Side-chain swaps in a minibinder against a DUF306 domain-containing protein

The target, a DUF306 domain-containing protein from a Gammaproteobacteria bacterium: MIRYFCFSLLLFFCLNINASSLSNKSIICSTNKFTVKGGFVFTSDNTLDRYNILLNLDTGKQYIKKSSHCYTLINNEYAITEKSIDKGCGKPNSYIDSNSLEYMMLFDEYMLSANCSLFDGDLIEAINNSLIK

The starting binder, 76 residues long: MISKDFPLNGFEISKKIALEFARLAAKRHLDADPEEIEEFIEKLSKMDLEKIIKAIVKITRKDADNLDEVLDFLEQ

Predicted structure:
């Protein structure tokens, strides 16, 4: 009797750990063919920060751009809005699979994808280290 | 194009769009006529996205004087 109850509680703890959202977690993203990285910080249960590296075409300088977006969990995917929070979020145009962390962005004519993984460090520093030298 | 800044993480941009940015970078920074630029873009179109992005970076840093120097750099 007591042994079965303890087993059930342990299973509940394990499920709770696996069922936790990405809130307050970071992921780092890239493709197999590309050394330059991007990433996301899940700032709450429905908001995240997206980090991209941009190149100024006039000066040749590389820099990290942060933009904050809404997201929702739909059909086991984190659906990320095209518009930033300060522009009203709007409809999603990119998705992260909640299990595999595969990232997909939809365009009119094609789809882009990347692989992401949980990251336990300074995300901005890691992305900076991936700049084209 | 929302800004003149180009995203370098290749999962935010297609190869087609990267080629358009390479055309723009060549037009802005190199003294080449339109036919030379289109020949360059045709050669880049056969390369992977990382090489196209390296070409854009090379051109915008002004590390090459002409399109042939950019191609030589990419073929190392």
């Amino acid at each position: 009797m007591i042994r079965y109850f303890c087993f059930s509680l342990l299973l509940f703890f394990c499920l709770n750990i696996n069922a936790s959202s990405l809130s307050n977690k970071s992921i780092i993203c890239s493709t197999n063919k590309f050394t330059v990285k991007g990433g996301f910080v899940f700032t709450s249960d429905n908001t995240l920060d997206r980090y991209n590296i941009l190149l100024n075409l006039d000066t040749g300088k590389q820099y990290i751009k942060k933009s904050s977006h809404c997201y929702t969990l739909i059909n086991n995917e984190y659906a990320i809005t095209e518009k930033s929070i300060d522009k009203g979020c709007g409809k999603p145009n990119s998705y992260i699979d909640s299990n595999s962390l595969e990232y997909m962005m939809l365009f009119d004519e094609y789809m882009l994808s990347a692989n992401c993984s949980l990251f336990d460090g300074d995300l901005i520093e890691a992305i900076n280290n991936s700049l084209i030298k | 194009m929302i800004s003149k800044d180009f995203p370098l993480n290749g999962f935010e941009i297609s190869k087609k769009i990267a080629l358009e940015f390479a055309r723009l970078a060549a037009k802005r920074h190199l003294d080449a006529d339109p036919e030379e630029i289109e020949e360059f873009i045709e050669k880049l179109s056969k390369m992977d996205l990382e090489k196209i992005i390296k070409a854009i970076v090379k051109i915008t840093r002004k590390d090459a004087d002409n399109l042939d120097e950019v191609l030589d750099f990419l073929e190392q």

The site centered on a target strand running through N52, I53, L54 and L55 into a loop bearing L57 and D58. The binder laid a short strand and loop along it, while its first and third helices reached target L57, D58, F34 and I132. Every effect described here was scored at the interface of a computationally predicted structure, and none was measured. Each mutant was compared with the working design, the best binder up to that point.

Mutant 1. Swapping L to F at position 8 and N to D at position 9 was computed to be unfavorable. In the binder's loop, L8 had packed against target I53, L55 and Q62, and N9 against target N52. The mutant could not be placed reliably, so the ring and the new charge could not be judged separately.

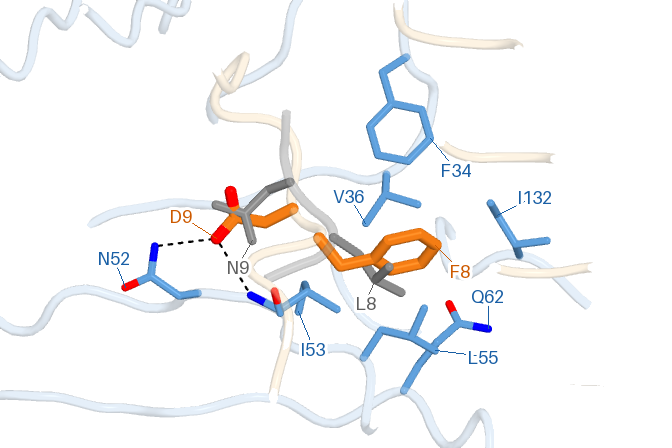
The swaps L to F at position 8 and N to D at position 9 near target N52, I53, L55 and Q62, with old side chains gray, new ones orange and target residues blue. Throughout, dashed lines are the polar contacts of just the one model drawn; some don't hold up in repeat predictions, and the text doesn't count them.

Mutant 2. L to F at position 8, now with K to E at position 16, was predicted to bind more weakly. Binder K16, in the first helix, had only grazed target E109. Again no dependable pose emerged. The shared swap suggested that a ring was too bulky at position 8, although it was never tested alone.

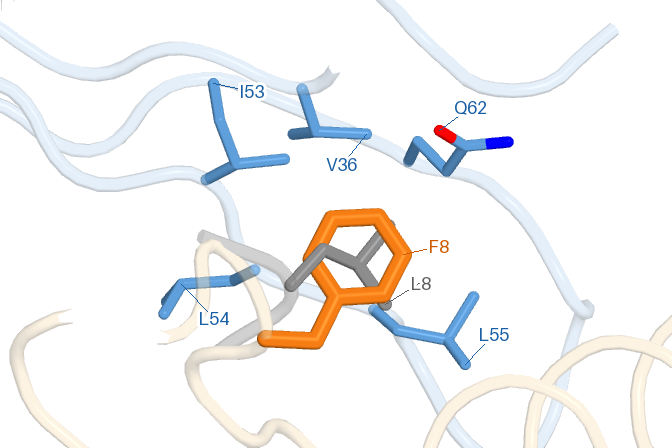
L to F at position 8, with target V36, I53, L54, L55 and Q62.

Mutant 3. Changing D to S at position 5 and R to F at position 28 left the score about level. On the binder's strand, the shorter serine kept the hydrogen bond to target Y63 but packed only against target L54. F28 gave up the arginine's salt bridge to target D58, which apparently was not essential. Neither swap was kept.

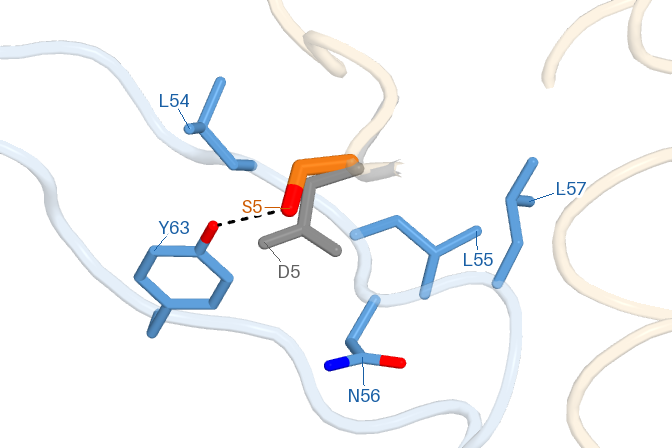
D to S at position 5, with target L54, L55, N56 and Y63.

Mutant 4. E to D at position 12 with T to A at position 60 was predicted to boost binding, and became the working design. The shorter loop acid left target M105 and merely brushed target L112. In the third helix, A60 touched target L57 as threonine had, and binder A25 now joined it. A smaller side chain may have let the helices settle around that leucine, but either swap could have been responsible.

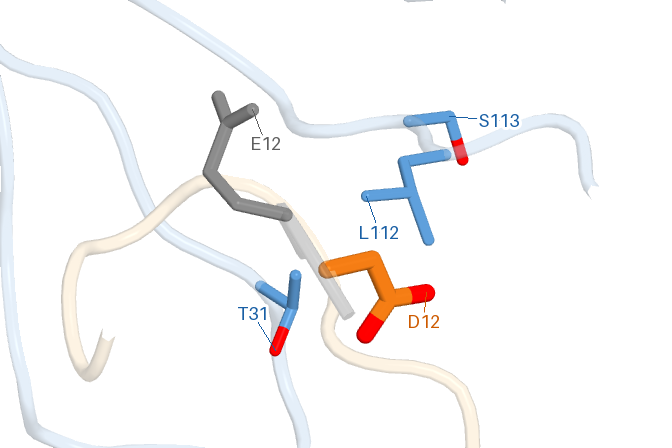
E to D at position 12 near target T31, L112 and S113, with the old binder laid onto the new pose.

Mutant 5. The pair G to I at position 10 and A to F at position 60 was far inferior by the score. Binder G10 had made no lasting contact, while A60 had rested against target L57. No reliable pose was found. Both swaps added bulk, which could have strained the loop or crowded that leucine.

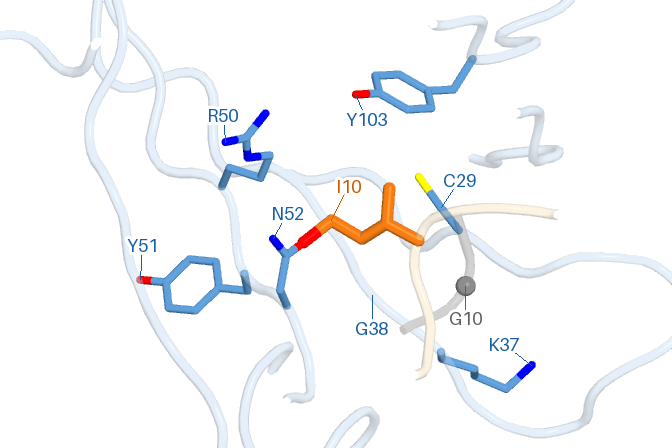
G to I at position 10, with target C29, G38, R50, N52 and Y103.

Mutant 6. I to S at position 17 and R to P at position 61 were together computed to be roughly neutral, and were not kept. Position 17 stayed clear of the target. Binder R61 had hydrogen-bonded to the backbone of target I132 and K133, whereas proline, which has no donor, leaned on target G60. Those bonds therefore seemed dispensable here.

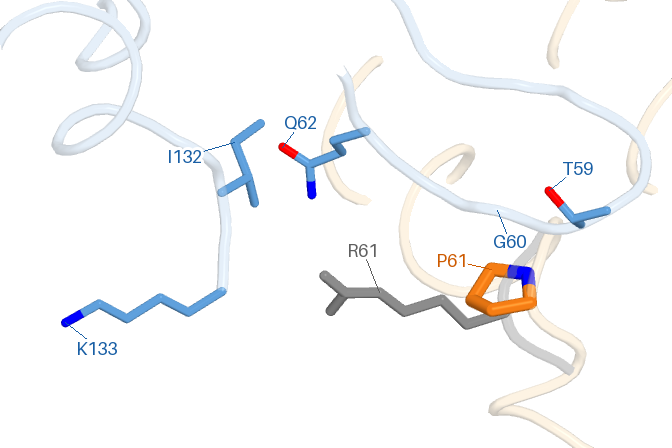
R to P at position 61, with target G60, I132 and K133.

Mutant 7. Swapping I to V at position 2 and I to M at position 53 made little predicted difference. Position 2 had no stable contact either way. Binder M53 covered target F34 as isoleucine had, suggesting that either nonpolar side chain suited the ring. The working design stood.

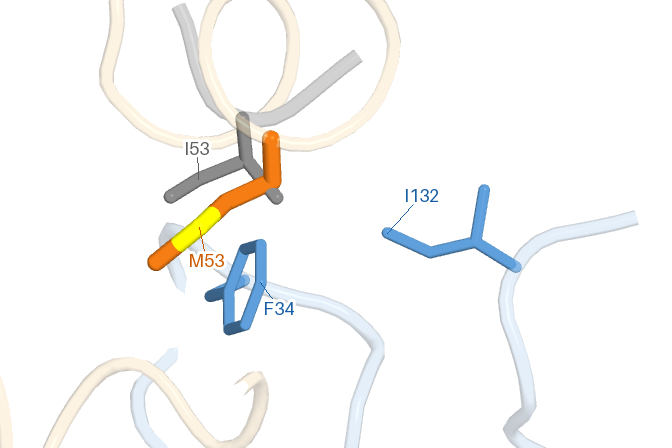
I to M at position 53, with target F34 and I132.

Mutant 8. F to M at position 6, on its own, was predicted to bind much more tightly and was carried forward. Both residues paired their backbone with target L55, and the only listed contact change was that binder N9 stopped packing against target N52. A flexible side chain may fit this strand better than a ring, but the contacts did not explain the gain.

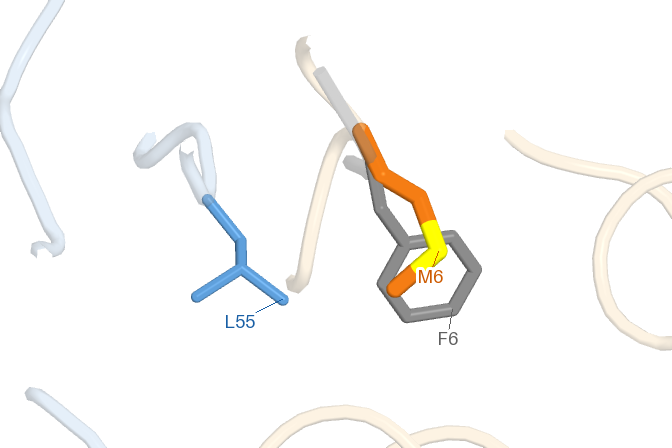
F to M at position 6, with target L55.

Mutant 9. L to T at position 8 with I to V at position 56 was superior by the score, and both were adopted. Binder T8 shed the leucine's nonpolar packing, kept the backbone pairing with target I53 and added a hydrogen bond to that residue's backbone. A small hydroxyl side chain plausibly suits a strand edge. V56 still just skimmed target L55 and L57, while binder M6 gained packing on target L55. The swaps' separate contributions were unknown.

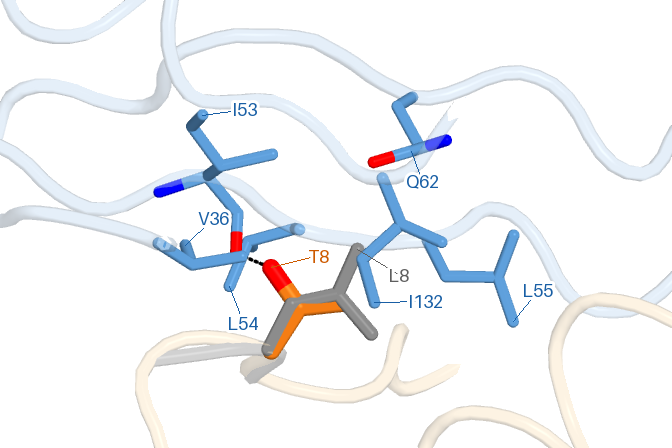
L to T at position 8, with target V36, I53, L55 and Q62.

Mutant 10. Swapping L to M at position 24 and K to P at position 54 was computed to be favorable, giving a new working design. Binder M24 preserved the packing on target L57. K54 had made no consistent contact, but proline lay against target F34, and binder E50 gained contact with target K33. Proline packs well on aromatic rings, a possible source of the pair's gain.

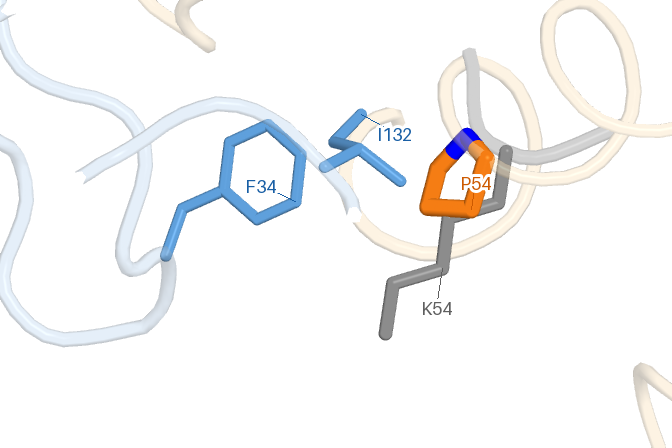
K to P at position 54, with target F34 and I132.

Mutant 11. E to I at position 50 was predicted to diminish binding sharply. The glutamate, in the binder's third helix, had lain against target K33 and F34, and with isoleucine the pose became uncertain. An acid probably suited the neighboring lysine better than a branched nonpolar group, although no salt bridge had been seen.

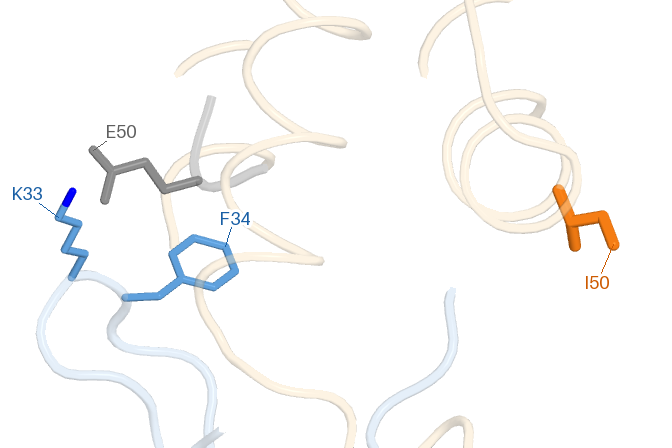
E to I at position 50 near target K33 and F34, with the mutant laid onto the earlier design's pose.

Mutant 12. With F to N at position 11, the binder was predicted to bind far more weakly. Its loop phenylalanine had nestled among target C29, S30, T31, Y103 and A114, while asparagine reached only Y103. This lone swap pointed to a pocket that needed filling by a large nonpolar group.

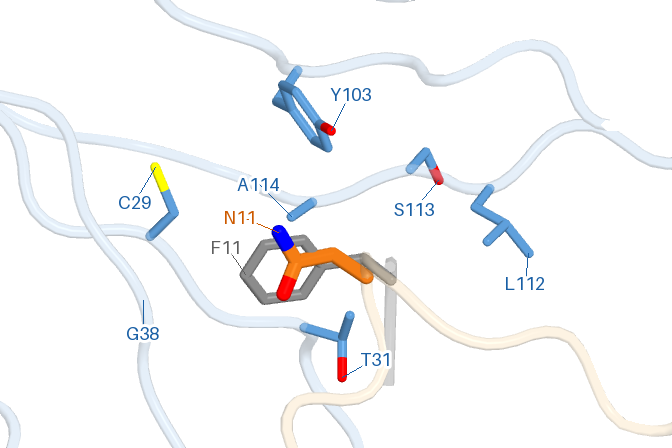
F to N at position 11, with target C29, T31, Y103 and A114.

Mutant 13. N to L at position 9 plus I to T at position 13 was computed to be strongly unfavorable. Binder N9 had hydrogen-bonded to target N52. L9 instead took over the contacts with target I53, L55 and Q62 once held by L8, and binder D5 left target Y63 to sit near the like-charged target D58. The strand appeared to have slipped out of register. Position 13 barely met the target with either residue.

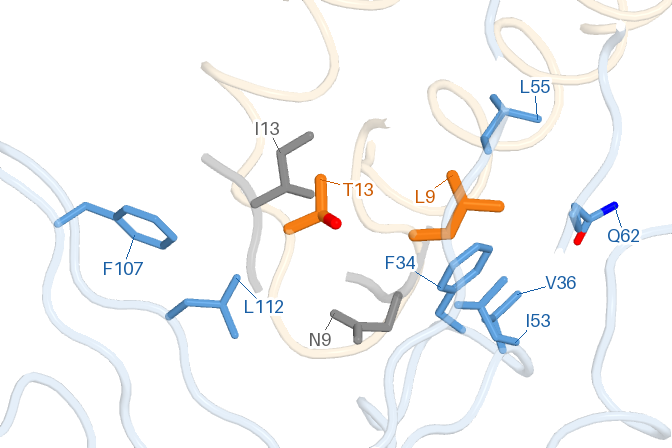
N to L at position 9 and I to T at position 13, with target I53, L55, Q62, F107 and L112.

Mutant 14. V to A at position 56 was inferior by the score. Valine had lightly touched target L55 and L57. Alanine grazed only L55, and binder A25 also lost target L57. Despite new contacts with target Y103 and Y110 elsewhere, alanine was probably too small to support the packing around these leucines.

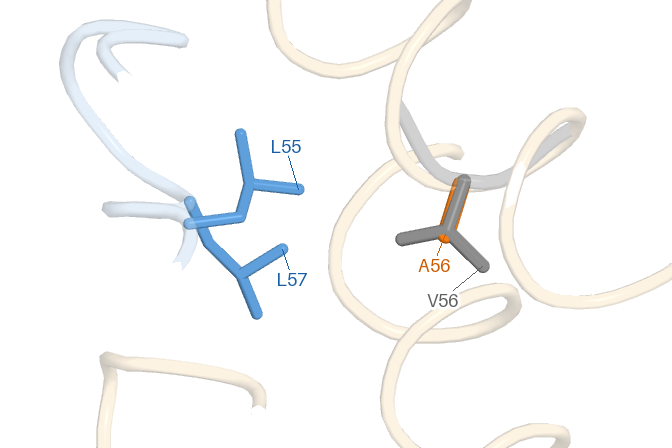
V to A at position 56, with target L55 and L57.

Mutant 15. S to A at position 14 with R to H at position 61 was predicted to diminish binding greatly. Binder A14 still touched target F107. H61 traded the arginine's bonds to target I132 and K133 for bonds to target G60 and Q62, while binder V57 and A60 lost target L55 and L57, respectively. Since the mutant with proline at position 61 had held level, a shifted helix or the missing serine hydroxyl was a likelier cause than the lost arginine bonds.

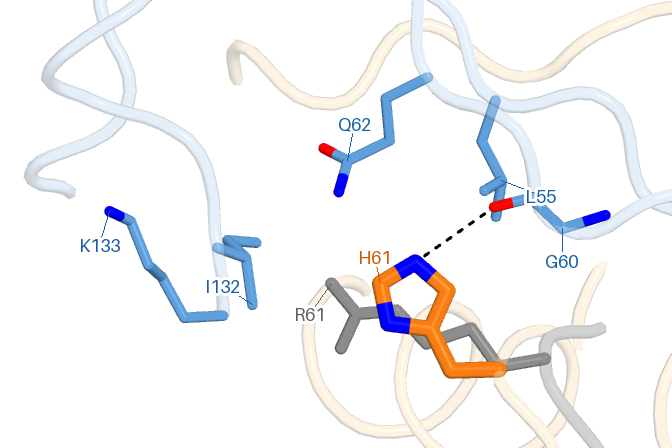
R to H at position 61, with target G60, Q62, I132 and K133.

Mutant 16. F to D at position 11 with S to G at position 14 was computed to be highly unfavorable. Like asparagine, binder D11 touched only target Y103. G14 lost target F107, and binder D12 lost its hydrogen bond to target Y103. Emptying the pocket could account for the drop, though glycine may also have loosened the loop.

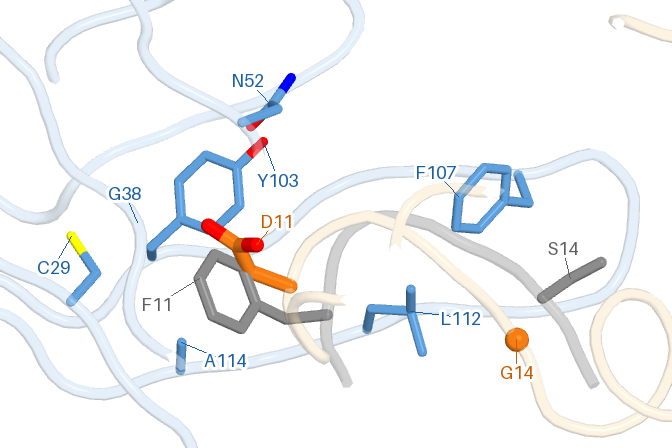
F to D at position 11 and S to G at position 14, with target C29, Y103, F107 and A114.

The best design overall was mutant 10, which carried M6, T8, D12, M24, P54, V56 and A60. It had a confidently modelled interface and was predicted to bind far more tightly than the start.

Its sequence: MISKDMPTNGFDISKKIALEFARMAAKRHLDADPEEIEEFIEKLSKMDLEKIIPAVVKIARKDADNLDEVLDFLEQ

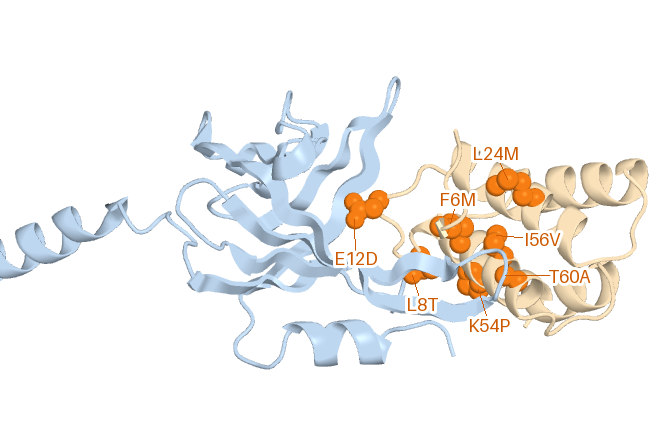
The whole final complex, with the target pale blue, the binder pale orange and side chains that differ from the start as orange spheres.

For this target, the predictions favored a binder strand paired with target I53 and L55, with methionine at position 6, threonine at position 8 and a hydrogen-bonding asparagine at position 9. They favored a large nonpolar side chain at position 11, in the pocket by target C29, Y103 and A114. Around target L55 and L57, they preferred close nonpolar packing, including M24, V56 and A60. At target K33 and F34, they preferred glutamate at position 50 beside nonpolar residues at 53 and 54.

The clearest things to avoid, each computed to be unfavorable alone, were a small polar residue at position 11, isoleucine at 50 and alanine at 56. Rings at positions 8 and 60, leucine or aspartate at 9, histidine at 61 and loss of serine at 14 were also suspect, but were seen only in paired swaps.